# Tuning a nanobody against a bacterial histidine kinase

The target is a bacterial histidine kinase, possibly a single domain of it. The nanobody meets a site of helices and loops, with a hydrophobic center and a charged rim.

Target sequence: MKGRLLIVEDEPGIRNLLAQLFRAEGYETDVAVDGEEAIVYLQEAVYDLLLMDVNMPGRTGIEVLRHQDRIGRRVRTILMTALGEKEAMEEAKRLGVVAFFGKPFDIFELKKEVTVQISHDVSG

Starting nanobody: QLQLVESGGGLVQPGGSLRLSCAASGFPFSTLSMAWVRQPHGKGLEYIATISDDGRDTYYSDSVKGRFTISRDNAKNTLYLQMNSLKPEDTAMYYCARLIISAYGVKVYKGQGTQVTVSS

Computed backbone of the complex, before any changes:
Amino acid sequence: MKGRLLIVEDEPGIRNLLAQLFRAEGYETDVAVDGEEAIVYLQEAVYDLLLMDVNMPGRTGIEVLRHQDRIGRRVRTILMTALGEKEAMEEAKRLGVVAFFGKPFDIFELKKEVTVQISHDVSG
Amino acid sequence: QLQLVESGGGLVQPGGSLRLSCAASGFPFSTLSMAWVRQPHGKGLEYIATISDDGRDTYYSDSVKGRFTISRDNAKNTLYLQMNSLKPEDTAMYYCARLIISAYGVKVYKGQGTQVTVSS
């Protein structure tokens, strides 16, 4: 098993495509439809990498990361959104974000980044 | 002018094989990932296979895994799909495409398509 991923995305088409892609790549992959469901998954399992949209109804992606930081359970994260402000990007990095993919983006560029981040995580 | 032109479709019996081609022009094909998607009559688009720019990474949907093989020839700007063990449920219009994740969902840039019909 290459690693364990949590994908957090409220748009069903994107969520389904990402899950299909990474499962076929050999990742153990769970999906959450919003930030509240994401927190439940993060409480119940350890993930090597979180792929998360920031712009979700209710609890945003940044709010998920702040919650995890407050309870001492940061997780390496790729954010699937554009952060236009330098301060927001700096906070995201402090909270464990290792890469940003502002929409629109090519799905294979995300796949490449997941491979890089899992290789580093598994090795170290 | 950006063009994607699919070819190689046709009528084939169950269990048969077909090889689809996609001629690309008007953009830097060799620097971009490419995909095959299909659309059965009266249904939505189904993502079936993707290949990275250098051809080293591939992904297949569960519906075609083990039966279809995506490949590319960057010197000829051509994308291929080898389809083996064809089933009636593979009947669809087939498109080569680029897949972009947008704020609104998955955006598909595709050609005109080539029809594949699997029937006895």
């Amino acid at each position: 098993m290459k690693g364990r991923l949590l994908i957090v995305e409220d748009e069903p088409g994107i969520r389904n495509l990402l899950a299909q892609l990474f499962r076929a790549e050999g990742y153990e992959t769970d999906v959450a439809v919003d930030g509240e469901e994401a927190i439940v998954y993060l409480q119940e399992a350890v993930y090597d990498l979180l792929l998360m949209d920031v712009n979700m109804p209710g609890r945003t992606g940044i709010e998920v990361l702040r919650h995890q930081d407050r309870i001492g359970r940061r997780v390496r994260t790729i954010l699937m959104t554009a952060l236009g402000e330098k301060e927001a990007m700096e906070e995201a990095k402090r909270l464990g974000v290792v890469a940003f993919f502002g929409k629109p983006f090519d799905i294979f560029e995300l796949k490449k980044e997941v491979t890089v981040q899992i290789s580093h995580d598994v090795s170290g | 002018q950006l063009q994607l032109v699919e070819s190689g479709g046709g009528l084939v019996q169950p269990g048969g094989s077909l090889r689809l081609s996609c001629a690309a022009s008007g953009f830097p094909f060799s620097t971009l990932s490419m995909a095959w998607v299909r659309q059965p009559h009266g249904k939505g688009l189904e993502y079936i296979a993707t290949i990275s720019d250098d051809g080293r990474d591939t992904y297949y949907s569960d519906s075609v895994k083990g039966r279809f093989t995506i490949s590319r020839d960057n010197a000829k700007n051509t994308l291929y799909l080898q389809m083996n063990s064809l089933k009636p449920e593979d009947t669809a219009m087939y498109y080569c495409a680029r897949l972009i994740i947008s704020a609104y969902g998955v955006k598909v840039y595709k050609g005109q398509g080539t029809q594949v019909t699997v029937s006895s």

Nothing here rests on binding measurements: every structure and outcome is a prediction. Numbering is sequential along each chain and follows no antibody scheme.

Initially, the nanobody's CDR3 loop sets I100, I101 and V106 against a patch that includes target I14, L17, P104 and F105. Nanobody R98, D57 and D53 form salt bridges with target D106, K111 and K112, respectively. Each step mutates the current lead, and its mutations carry forward only if the variant ranks higher.

## Step 1: I101L/V106I

I101L/V106I, in CDR3, reduces predicted binding. Nanobody I101 had nestled among target I14, L18, K103, F105 and I107, making a backbone hydrogen bond with F105, while V106 rested on target I14 and L17. The variant cannot be placed reliably. Both swaps stay hydrophobic, so shape may matter, but this pair cannot show which is responsible.

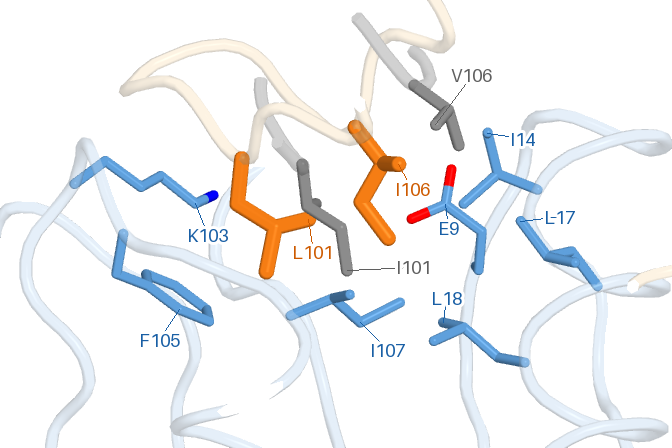
I101L/V106I near target I14, L17 and F105, with old side chains gray, new ones orange and target residues blue. Here and below, any dashes link polar atoms that lie close in one sampled model; some don't hold up in repeat predictions, and the text doesn't count them.

## Step 2: R98N/G105H

R98N/G105H, also in CDR3, brings a large predicted loss. No dependable complex emerges. Asparagine cannot reproduce R98's salt bridge with target D106, and histidine may crowd target E11 and I14, which glycine only grazed.

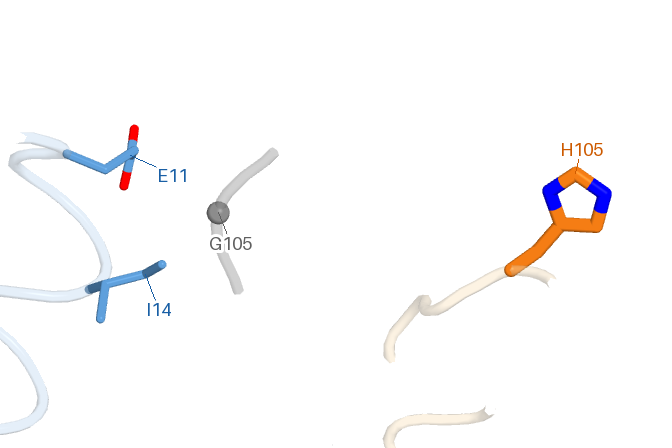
G105H beside target E11 and I14, with the variant overlaid on the earlier pose.

## Step 3: D53G/S102G

With D53G/S102G, predicted binding is essentially unchanged, and the current lead stays. CDR2 position 53 gives up its salt bridge with target K112, while CDR3 position 102 still skims target I14, K103 and P104. Either that bridge matters little or the two mutations offset each other.

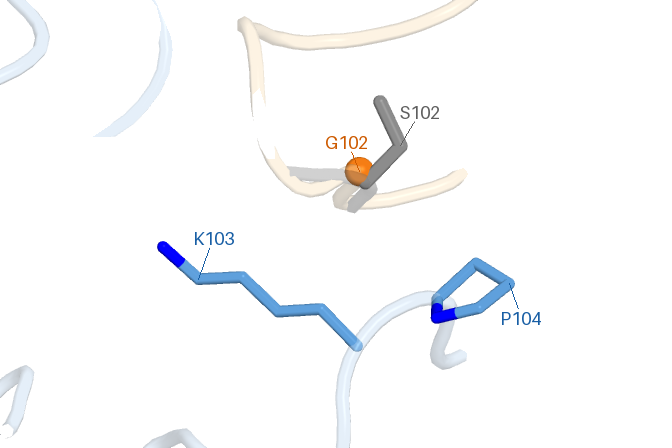
S102G beside target K103 and P104.

## Step 4: S33K/S52I

S33K/S52I ranks far lower. S33, in CDR1, had hydrogen-bonded to target D106 and leaned on F108, a ring that CDR2's S52 also brushed. The variant's placement is uncertain. Lysine might seem a natural partner for an aspartate, but the larger side chains may not fit.

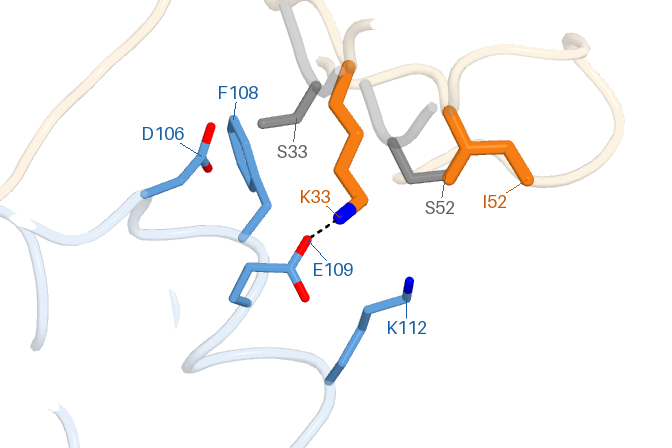
S33K/S52I near target D106, F108, E109 and K112.

## Step 5: I100L/K107L

I100L/K107L improves predicted binding and becomes the current lead. In CDR3, I100 lay against target P104, F105 and D106, whereas leucine keeps only P104. Nanobody position 107 has no consistent partner before or after. The contacts do not explain the gain, and neither mutation can claim it alone.

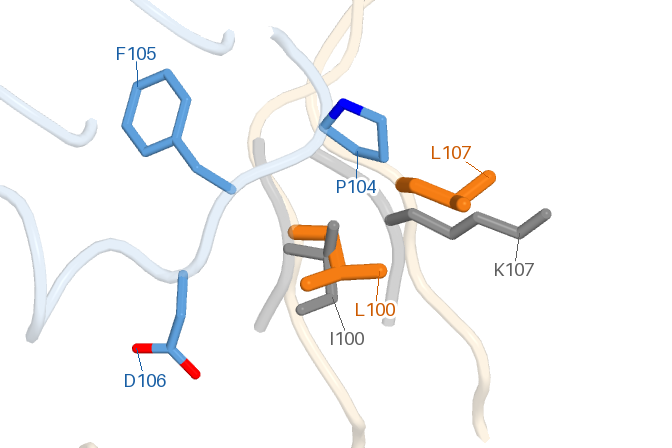
I100L/K107L with target P104, F105 and D106.

## Step 6: G105D

G105D gives a predicted loss. Glycine grazed target E11 and I14, and aspartate grazes only I14. An acid near E11 may be repelled, or the loop may need glycine's flexibility. Added contacts from nanobody Y59 and L100 do not compensate.

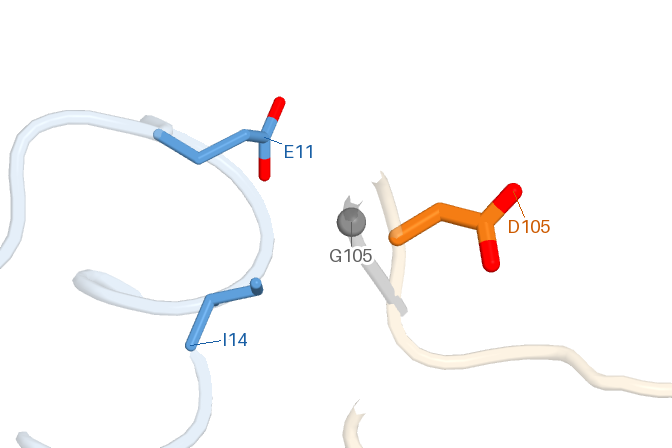
G105D near target E11 and I14.

## Step 7: L99V/S102Y

L99V/S102Y ranks lower. CDR3 position 99 adds faint contacts with target D106 and I107 to its brush with L17. Tyrosine at 102, for all its bulk, only skims the residues that serine did. The contacts offer no clear cause.

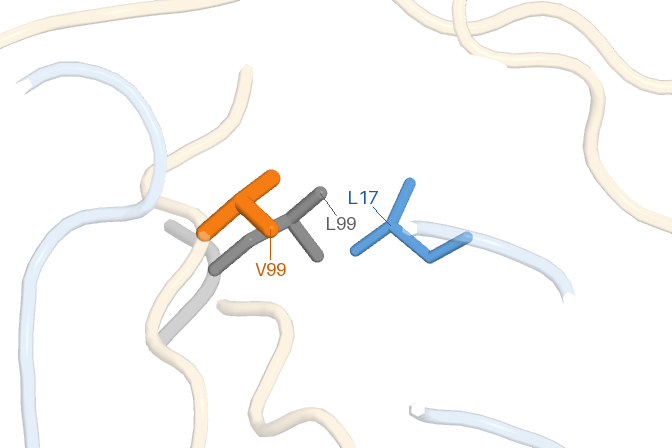
L99V beside target L17.

## Step 8: L100H/I101Y

Predicted binding is sharply reduced by L100H/I101Y. Leucine had covered target P104, and isoleucine had fitted against target I14, F105 and I107. The variant has no trustworthy pose; its rings may be too bulky here, disturbing the backbone hydrogen bond with target F105.

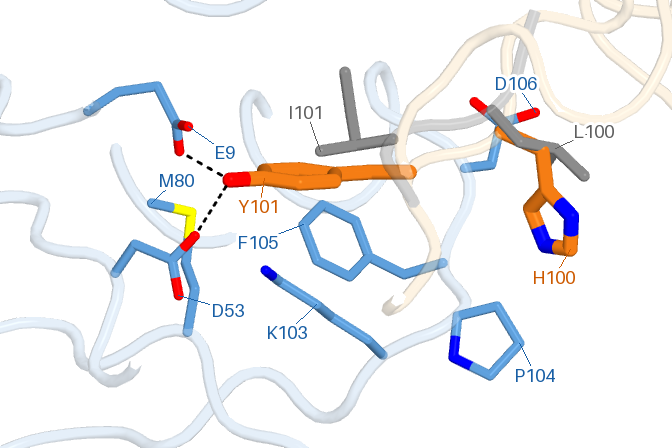
L100H/I101Y amid target K103, P104, F105 and D106.

## Step 9: D57L

D57L, in CDR2, reduces predicted binding. Aspartate paired with target K111 and rested on F108, whereas leucine merely brushes F108. Those interactions apparently outweigh any repulsion between the aspartate and nearby target E25.

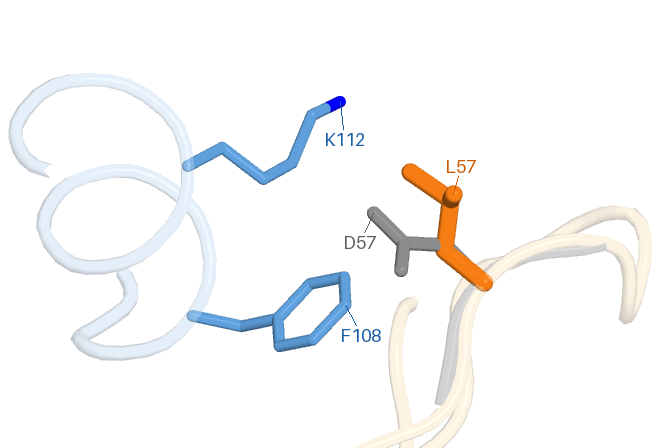
D57L near target F108 and K112, with the old nanobody overlaid on the new pose.

## Step 10: Y59H/V106A

Y59H/V106A produces a predicted loss. Y59, at the end of CDR2, covered target Q20, L21 and A24 and hydrogen-bonded to Q20; histidine just reaches A24. V106 sat against target G13, I14 and L17; alanine only grazes the last two. Both smaller residues give up contact, a likely cause despite nanobody L99 newly meeting target I107.

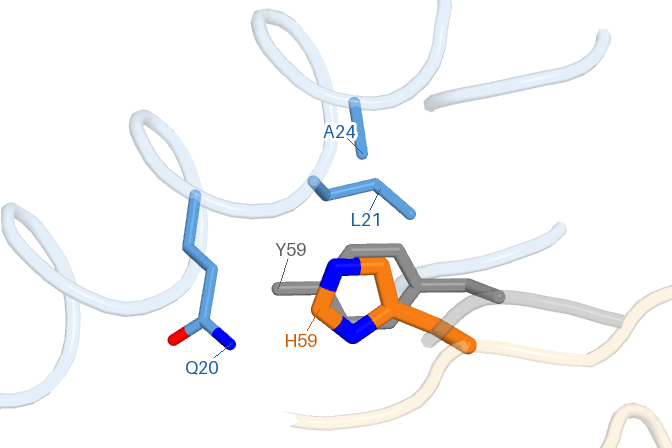
Y59H beside target Q20, L21 and A24.

## Step 11: S102D

S102D ranks lower. The light contacts with target I14, K103 and P104 persist, and no salt bridge forms with K103. Bringing a charge to the interface without a partner may be the cost.

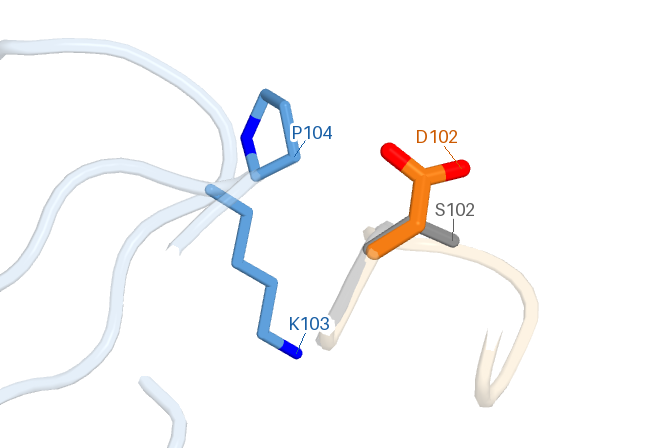
S102D near target K103 and P104.

## Step 12: S33K/G105D

S33K/G105D causes a large predicted loss. The variant cannot be positioned with confidence. Since G105D alone cost less, lysine at 33 probably adds harm, removing serine's close fit against target D106 and F108.

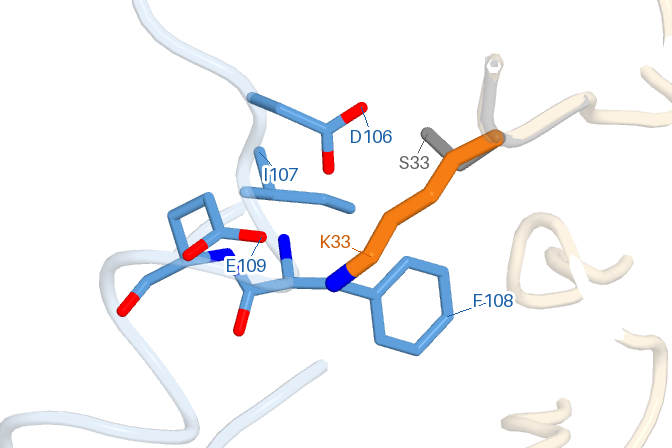
S33K near target D106 and F108, with the variant overlaid on the earlier pose.

## Step 13: S102G

S102G yields a predicted gain and joins the current lead. Glycine still skims target I14, K103 and P104, but nanobody L100 now reaches target F105 and D106 as well. Glycine may let the loop settle in a way that serine, aspartate and tyrosine do not. This hints that D53G masked a benefit in step 3, although the lead then was different.

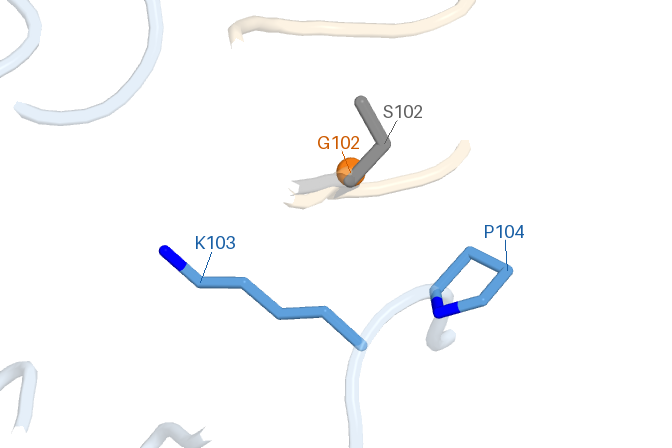
S102G next to target K103 and P104.

## Step 14: T58S/V106I

T58S/V106I ranks far higher and becomes the current lead. Isoleucine keeps valine's contacts with target I14 and L17 and adds G13, while nanobody L107 now meets target P104. CDR2 position 58 has no consistent target contact either way.

Fuller packing on the helix is a plausible cause, but T58S cannot be ruled out. V106I also appeared in step 1, which suggests that I101L or the different surrounding loop accounts for that loss.

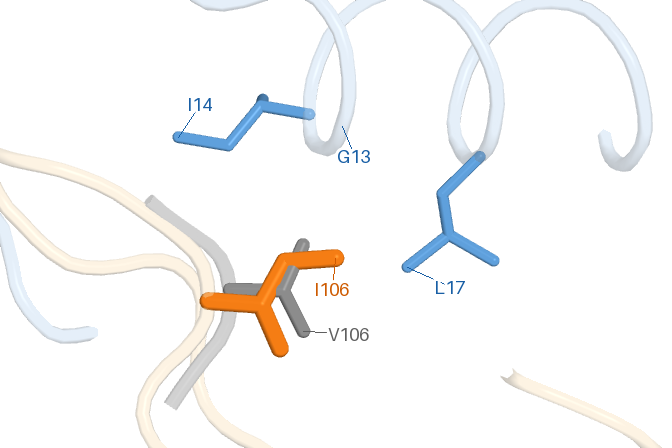
V106I against target G13, I14 and L17.

## Step 15: L100V/I101G

With L100V/I101G, predicted binding is greatly reduced. Together, the old residues covered target I14 and the stretch from P104 to I107. No reliable pose remains, probably because shortening one side chain and deleting the other hollows out the hydrophobic center.

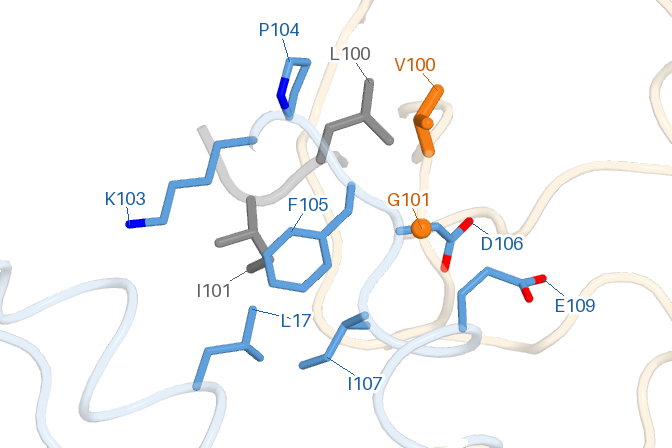
L100V/I101G near target P104, F105, D106 and I107, with the variant overlaid on the earlier pose.

## The resulting design

The best design is the lead from step 14. It carries T58S/I100L/S102G/V106I/K107L, and its predicted binding is greatly improved over the start, with a confidently modelled interface.

Final nanobody: QLQLVESGGGLVQPGGSLRLSCAASGFPFSTLSMAWVRQPHGKGLEYIATISDDGRDSYYSDSVKGRFTISRDNAKNTLYLQMNSLKPEDTAMYYCARLLIGAYGILVYKGQGTQVTVSS

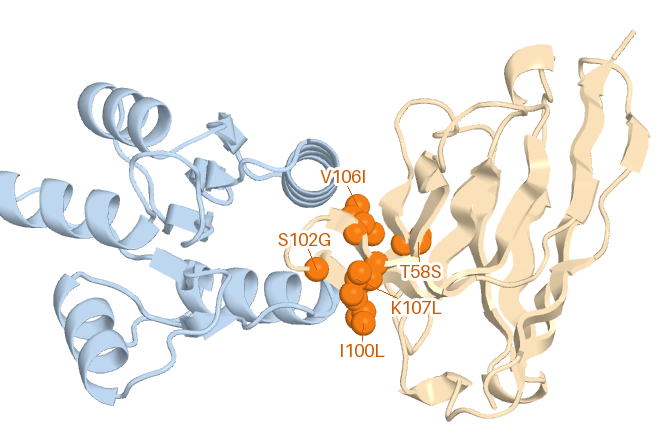
The final complex, with the target pale blue, the nanobody pale orange and the mutated side chains as orange spheres.

## What this target wants

The predictions favor aliphatic CDR3 side chains at the center of the site. Nanobody I101 fits against target I14, F105 and I107 and hydrogen-bonds to the F105 backbone. Every variant replacing it ranks lower, though each carries a second mutation. Beside it, the favored design places L100 along target P104 to D106, I106 on target G13, I14 and L17, and L107 on target P104.

Around this center, the predictions favor keeping nanobody R98 and a small S33 paired with target D106, an acidic D57 opposite target K111, and an aromatic Y59 across target L21, A24 and E25. Glycine fares best among the residues tried at nanobody positions 102 and 105.

On the nanobody, they argue against aspartate at 102 or 105 and leucine at 57. Less directly, the paired mutations warn against lysine at 33, rings at 100 and 101, and shrinking the side chains at 59, 100, 101 or 106.